# Fitting a minibinder to a universal stress protein

How does a small protein grip a surface where oily side chains lie beside charged ones? That was the problem posed by this site on a universal stress protein from Pseudomonadota. Methionines, phenylalanines and valines offered hydrophobic surface, while lysine, glutamate and arginine stood close by on a helix.

The target sequence: MFKNVLLAVDLNHDASWKKALPVAIANCKSTGARLHVVMVMPDFGMTIVATQFPKDFAKKLRDETERHLKEFVDKHVTPAIDAKYAVLAGGTVYELILRYAEQHSIDLIIMAAYRPDFKTFLLGPNAERVARHAKASVLVVRE

The starting binder, 65 residues long: MRLVYRVDKDFNPKLIPMSLEEILELLSDAPDDDIVIQVNPDGSIVIVVRDAKDPDIRYVIMYSP

Predicted structure:
Amino acid sequence: MFKNVLLAVDLNHDASWKKALPVAIANCKSTGARLHVVMVMPDFGMTIVATQFPKDFAKKLRDETERHLKEFVDKHVTPAIDAKYAVLAGGTVYELILRYAEQHSIDLIIMAAYRPDFKTFLLGPNAERVARHAKASVLVVRE
Amino acid sequence: MRLVYRVDKDFNPKLIPMSLEEILELLSDAPDDDIVIQVNPDGSIVIVVRDAKDPDIRYVIMYSP
Repeated sequence: MFKNVLLAVDLNHDASWKKALPVAIANCKSTGARLHVVMVMPDFGMTIVATQFPKDFAKKLRDETERHLKEFVDKHVTPAIDAKYAVLAGGTVYELILRYAEQHSIDLIIMAAYRPDFKTFLLGPNAERVARHAKASVLVVRE
Repeated sequence: MRLVYRVDKDFNPKLIPMSLEEILELLSDAPDDDIVIQVNPDGSIVIVVRDAKDPDIRYVIMYSP
């Protein structure tokens, strides 16, 4: 029985969560597992462009991204589930997901198998790489 | 992963949905001098573009492969 379930989301693309989120919720409700909803953001603070902004701007970006993810979780995840959310940064998408999974004892990772609307490699390769390298069980949800 | 923030005159960002086509239109409307692009060694990209119609507004577009 799974105890810690991770759902990776891309809030710019509904296909990344529209079917996968109900699957994650149903699993956690049936087992009492904790749900971790995670989203990856690029790291702004390491860029030369960042020097053109106030020193606290990178924090403002992270705070706004976290606020958006919190709204998503509050709207879509029933309070009956013990839910956590996290914005991950400082690496590639699949590496950040794998690192979080190790750090939080995730035993099930749920990801959509969707292809992005513009047919980029960003989300397809990440599901494949997570499935290849994760120590946790991986459920790839097809549309 | 692609994220777009609309940044107001006080440097307060707001995460907004913007399609690739909308991003390309934004970039094509802006003068070259109002666009700054940085490509990082890890392949991530940051684009800062000033709104063509409101100079107090910037868009920060971030992409991570």

The binder met the site mainly through its strands, and each mutant was compared with the working design, the best so far. Every structure and binding outcome here was computed, not measured.

## 1. Leucine 20

We began with p.Leu20Met, which left predicted binding about the same. Neither side chain, on the binder's helix, made lasting contact with the target. The starting sequence remained the working design.

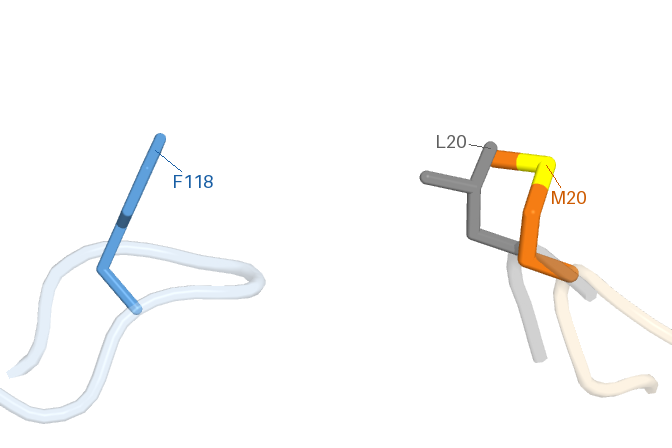
The p.Leu20Met replacement with target Phe118, showing the old side chain in gray, the new in orange and the target in blue. Each close-up shows one of several predicted models, with close polar atoms joined by dashes; only those that persist from model to model count as bonds in the text.

## 2. Leucine 3 and tyrosine 63

The mutant p.Leu3Tyr + p.Tyr63His was equivalent by the score and was set aside. On the first strand, leucine had rested against target Met39, Met41 and Pro42. Tyrosine gave up Met41 but reached target Asn12 and hydrogen-bonded to target Asp10, perhaps an even trade. Either residue at 63 only grazed target Pro42.

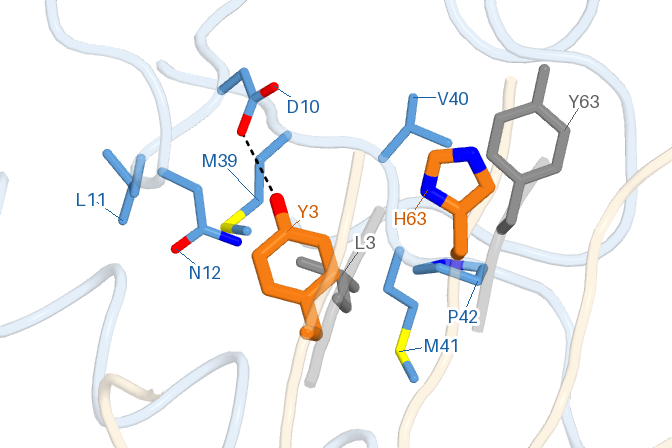
The p.Leu3Tyr + p.Tyr63His replacements with target Asp10, Asn12, Met39, Met41 and Pro42.

## 3. Arginine 58

With p.Arg58Lys, binding was about as likely as before, by the model, and the replacement was not kept. Arginine on the fifth strand had lain against target Phe53, whereas lysine found no steady partner. That contact appeared dispensable.

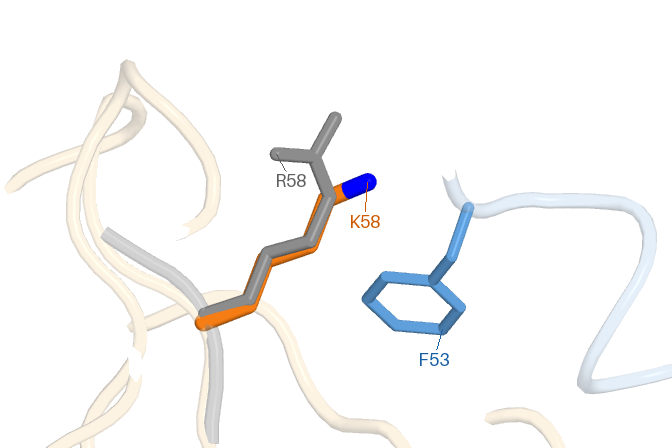
The p.Arg58Lys replacement with target Phe53.

## 4. Lysine 14 and serine 64

Next came p.Lys14Gln + p.Ser64Asn, expected to bind about equally well and likewise left behind. Glutamine removed a positive charge near target Arg67. Asparagine kept serine's contact with target Pro42 and added Val93. Both changes looked reasonable, yet together they brought no clear gain.

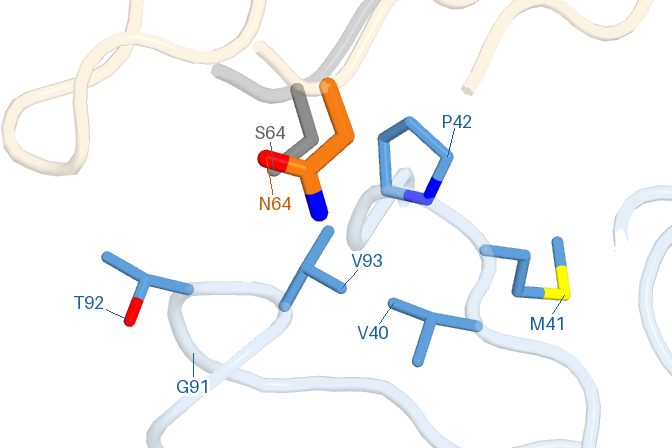
The p.Ser64Asn replacement with target Val40, Met41, Pro42 and Val93.

## 5. Tyrosine 5 and phenylalanine 11

The pair p.Tyr5Leu + p.Phe11Tyr was predicted to weaken binding and was dropped. Tyr5 had leaned on Leu61 and Glu64 of the target's helix while hydrogen-bonding to Thr65. Leucine, shorter and without a hydroxyl, kept only Leu61. On the second strand, the new Tyr11 retained target Phe53 and Pro54 but lost Phe57. Either loss could have mattered.

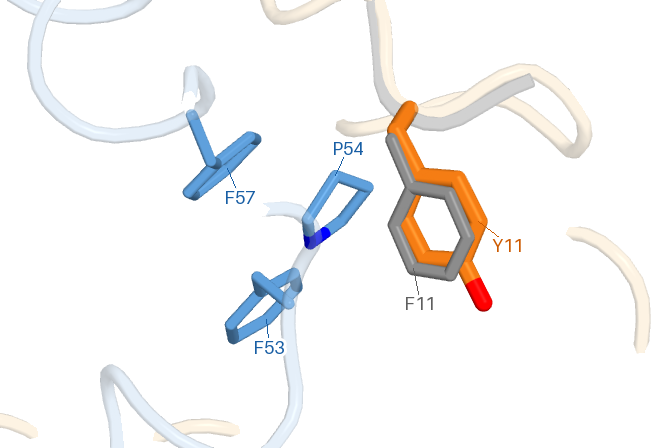
The p.Phe11Tyr replacement with target Phe53, Pro54 and Phe57.

## 6. Phenylalanine 11 and proline 13

The combination p.Phe11Tyr + p.Pro13Ser was inferior by the score and was discarded. This time Tyr11 preserved phenylalanine's contacts. Proline, however, had nestled among target Phe57, Lys60 and Leu61, and serine merely skimmed the helix. Binder Asn12 lost its hydrogen bond to target Lys60, although binder Arg2 gained partners elsewhere. Proline's rigid, nonpolar ring was plausibly missed, but the tyrosine could have contributed.

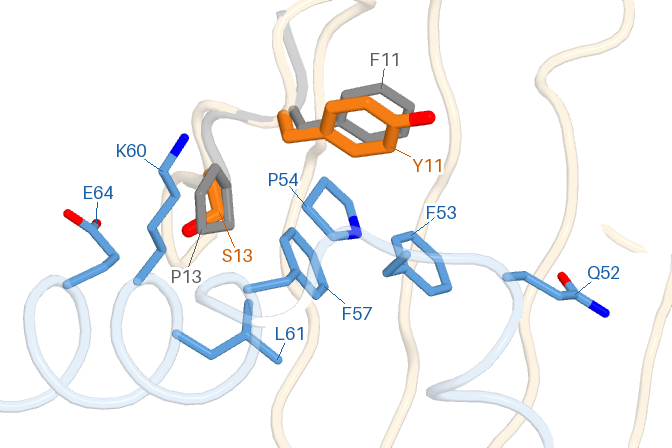
The p.Phe11Tyr + p.Pro13Ser replacements with target Phe53, Pro54, Phe57, Lys60 and Leu61.

## 7. Leucine 15 and tyrosine 63

The model made p.Leu15Gly + p.Tyr63Met far less likely to bind, and it was rejected. Leu15 had touched target Glu64 and His68, with a backbone hydrogen bond to Glu64, while Tyr63 was peripheral. The mutant could not be placed reliably on the target. Glycine may have removed an anchor and loosened the second strand, though methionine's part was not separated.

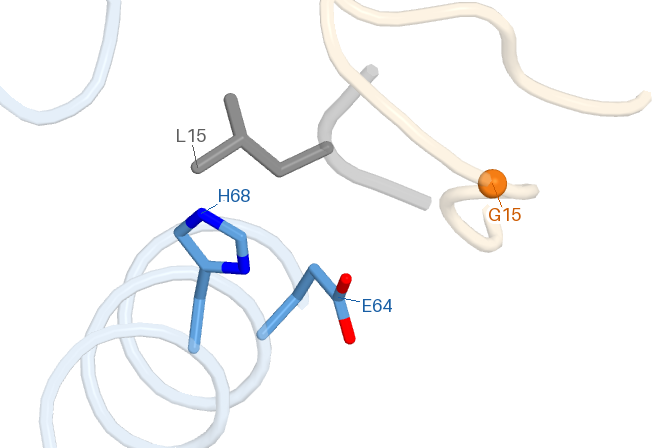
The p.Leu15Gly replacement, overlaid on the earlier design's pose, with target Glu64 and His68.

## 8. Aspartate 10

Predicted binding was essentially unchanged by p.Asp10Glu, so aspartate stayed. Both acids, in a binder loop, only brushed target Lys60. The extra methylene found no new partner.

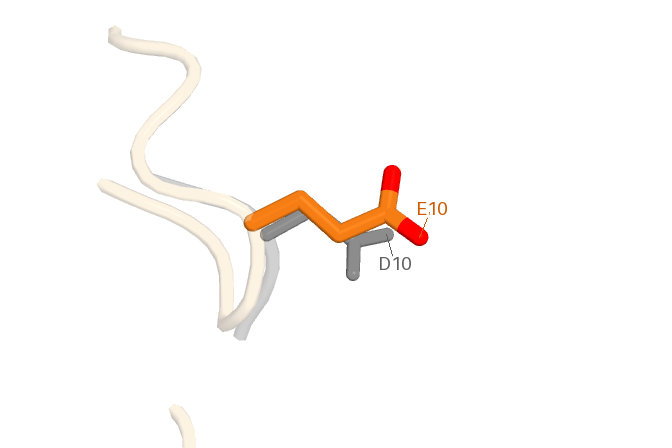
A close-up of the p.Asp10Glu replacement, with no target residue near enough to draw.

## 9. Aspartate 10 and valine 48

The mutant p.Asp10Pro + p.Val48Phe was expected to be a weaker binder and was dropped. Position 10 stayed marginal. On the fourth strand, phenylalanine added target Gln52 to valine's partners, Val49 and Phe53. But binder Asn12 lost its hydrogen bond to target Lys60, binder Gln38 lost its bond to the target's Val49 backbone, and binder Ser64 left target Pro42. A bulky ring or a stiffened loop may have shifted the fit.

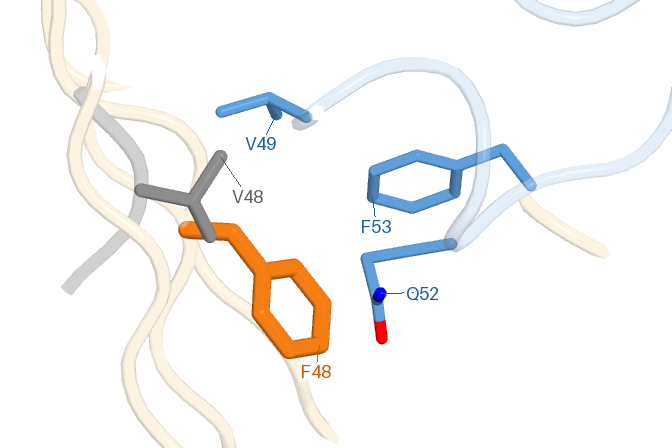
The p.Val48Phe replacement with target Val49, Gln52 and Phe53.

## 10. Arginine 2 and leucine 20

By the score, p.Arg2Met + p.Leu20Glu was far inferior, and it went no further. Arg2 had made a backbone hydrogen bond to target Asn12, while Leu20 had no regular partner. No trustworthy arrangement emerged for the mutant, so contacts could not explain the result. One possibility was that a charge at 20, where methionine had been tolerated, disturbed the binder's own fold.

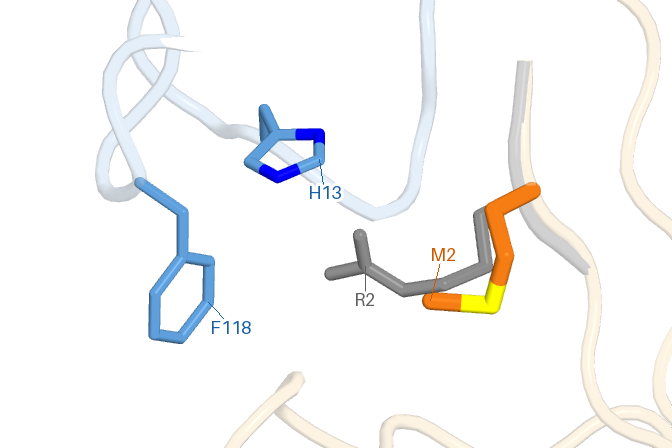
The p.Arg2Met replacement, overlaid on the earlier design's pose, with target His13 and Phe118.

## 11. Phenylalanine 11 and glutamine 38

The pair p.Phe11Asn + p.Gln38Glu made little difference to predicted binding and was not adopted. Asparagine held target Pro54 and Phe57 but released Phe53, which binder Val7 picked up. On the third strand, glutamine had hydrogen-bonded to the backbone of target Ile48 and Val49, and glutamate kept only the Ile48 bond. The interface seemed able to absorb this rearrangement.

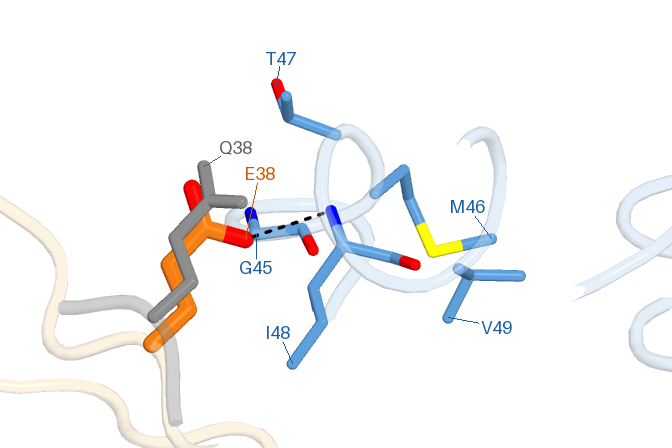
The p.Gln38Glu replacement with target Thr47, Ile48 and Val49.

## 12. Serine 64

The single replacement p.Ser64Phe was predicted to strengthen binding and entered the working design. Near the end of the fifth strand, serine had reached only target Pro42. Phenylalanine spread across target Val40, Met41, Pro42 and Val93, while binder Leu3 lost its contact with Pro42. Asparagine had also reached Val93, without a clear gain, so the likely advantage was a broad nonpolar face covering a hydrophobic patch.

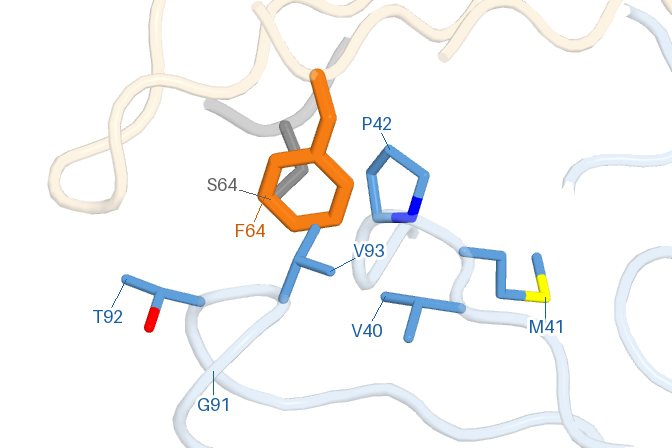
The p.Ser64Phe replacement with target Val40, Met41, Pro42 and Val93.

## 13. Tyrosine 5 and proline 13

Against this new working design, p.Tyr5Trp + p.Pro13Ala was expected to be a much weaker binder and was rejected. Tryptophan kept tyrosine's contacts and added a hydrogen bond to the backbone of target Leu61. Alanine, though, lost proline's snug seat on the helix, and binder Met1 and Arg2 lost their holds on target Asp10, Val40 and Asn12. The larger ring may have displaced the first strand, or the missing proline may have unsettled the second.

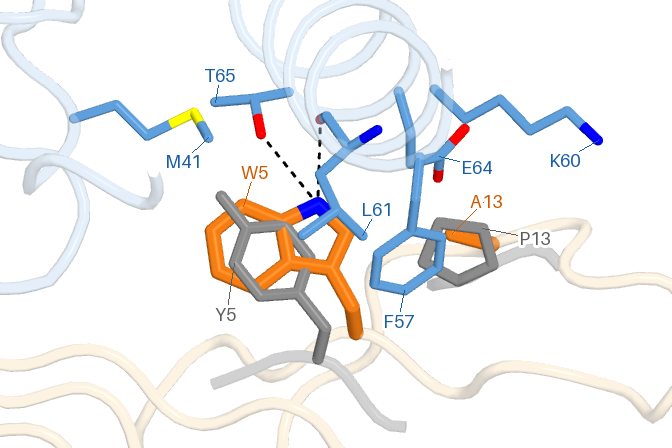
The p.Tyr5Trp + p.Pro13Ala replacements with target Phe57, Lys60, Leu61, Glu64 and Thr65.

## 14. Tyrosine 5

On its own, p.Tyr5Asp made binding far less likely, by the model, so tyrosine stayed. Aspartate maintained none of the ring's contacts, and the backbone hydrogen bonds from binder Phe11 and Leu15 to target Lys60 and Glu64 disappeared too. A short acid was presumably a poor match for nonpolar Leu61 and negative Glu64 on the target.

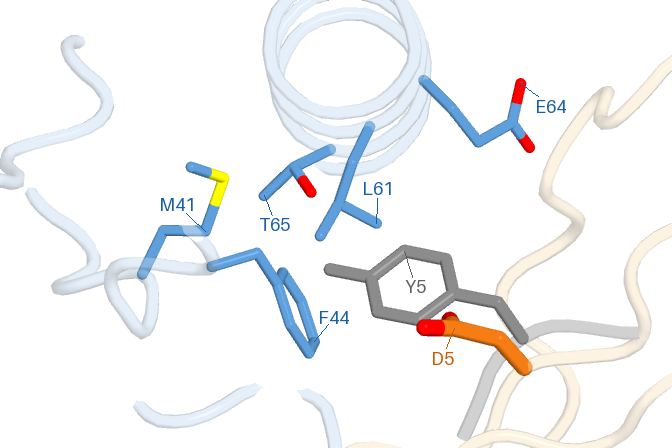
The p.Tyr5Asp replacement with target Leu61, Glu64 and Thr65.

## 15. Tyrosine 5 and phenylalanine 11

The replacements p.Tyr5His + p.Phe11Ala were inferior by the score and were not kept. Histidine reproduced tyrosine's contacts, including the hydrogen bond to target Thr65. Alanine retained only target Pro54, losing Phe53, Phe57 and the backbone bond to Lys60, and the start of the binder's first strand changed partners. Lost coverage at 11 was a plausible cause, but it was not isolated.

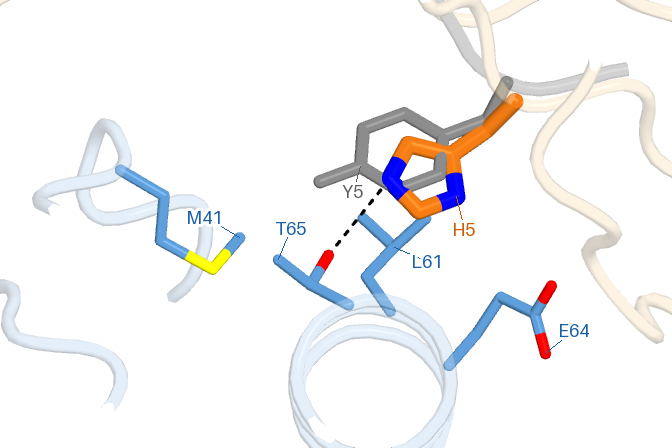
The p.Tyr5His replacement with target Leu61, Glu64 and Thr65.

## 16. Prolines 17 and 65

The mutant p.Pro17Ser + p.Pro65Asn was expected to be a stronger binder and became the working design. Neither loop proline had engaged the target steadily. Serine now brushed target Asn12, and the terminal asparagine lightly touched target Thr92, Val93 and Asn126. Binder Met1 moved from target Val40 to Val93, and binder Asp10 gained a backbone hydrogen bond to target Lys60. Freeing the backbone may have let the binder settle, though neither replacement could be credited alone.

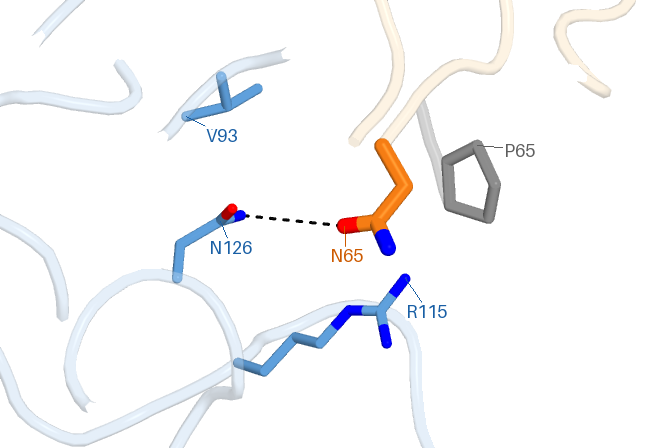
The p.Pro65Asn replacement with target Val93, Arg115 and Asn126.

## 17. Lysine 14 and aspartate 29

With p.Lys14Arg + p.Asp29Glu, the score showed no real change, and the working design stood. Lysine had only grazed target Glu64. Arginine formed a salt bridge with it but also lay against target Arg67, so repulsion may have offset attraction. Position 29, on the binder's helix, remained out of contact.

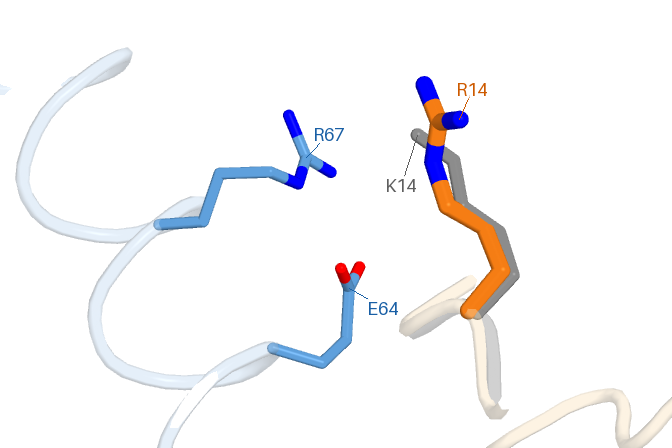
The p.Lys14Arg replacement with target Glu64 and Arg67.

## 18. Lysine 14 and glutamine 38

The combination p.Lys14Arg + p.Gln38Glu was superior by the score, and both were carried forward. Arginine again bridged to target Glu64, still near Arg67 but no longer pressed against it. Glutamate preserved glutamine's contacts with target Thr47, Ile48 and Val49, including the backbone hydrogen bonds, where a carboxylate could suit the amide groups opening a helix. Binder Arg2 lost its bond to target Asn12. Each replacement had appeared in a neutral mutant, so the gain may have depended on context.

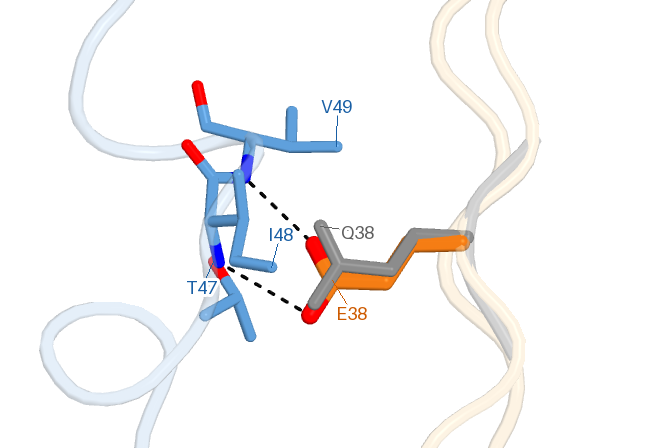
The p.Gln38Glu replacement with target Thr47, Ile48 and Val49.

## 19. Arginine 2 and tyrosine 5

The pair p.Arg2Lys + p.Tyr5Arg was predicted to weaken binding greatly and was rejected. Position 2 was marginal with either residue, and Arg5 kept tyrosine's contact with target Leu61 and hydrogen bond to Thr65. Those contacts did not explain the drop. Nearby, however, binder Phe11 left target Phe57 and binder Leu15 lost its packing against target Glu64, suggesting a looser second strand.

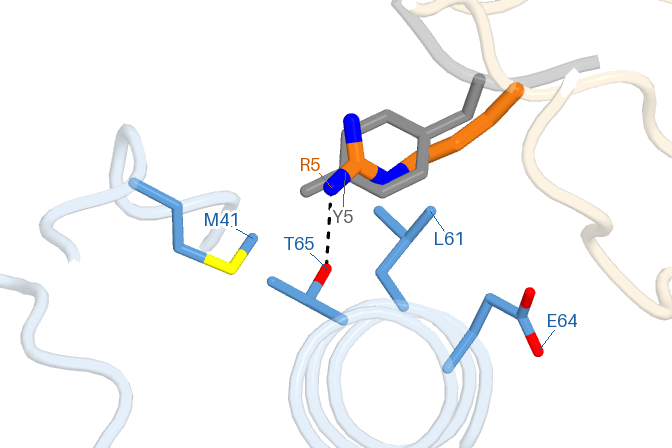
The p.Tyr5Arg replacement with target Leu61, Glu64 and Thr65.

## What the target wanted

The best design was mutant 18, carrying p.Lys14Arg + p.Pro17Ser + p.Gln38Glu + p.Ser64Phe + p.Pro65Asn. It was expected to be a far stronger binder than the start, with a confidently modelled interface that included a backbone hydrogen bond between binder Asn65 and target Val93.

Its sequence: MRLVYRVDKDFNPRLISMSLEEILELLSDAPDDDIVIEVNPDGSIVIVVRDAKDPDIRYVIMYFN

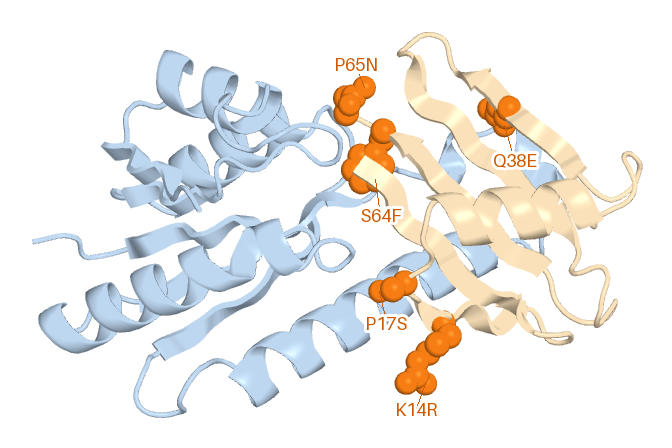
The whole final complex, with the target in pale blue, the binder in pale orange and side chains that differ from the start as orange spheres.

The predictions favored nonpolar coverage, most clearly binder Phe64 over target Val40, Pro42 and Val93. Binder Val48, Val60 and Met62 covered the neighboring surface, including target Phe44, Val49 and Phe53. Along the target's helix, they favored binder Tyr5, with a ring for Leu61 and a hydroxyl for Thr65, alongside binder Phe11, Pro13 and Leu15, although position 11 had tolerated asparagine in one pairing.

At the polar edges, the predictions favored binder Arg14 facing target Glu64 together with binder Glu38 facing the target's backbone at Ile48 and Val49, and serine and asparagine in place of the prolines at 17 and 65. They argued most directly against aspartate at binder position 5, where every replacement tried belonged to an inferior mutant. From paired replacements only, they also cautioned against shrinking 13 or 15, enlarging 48 or putting a charge at 20.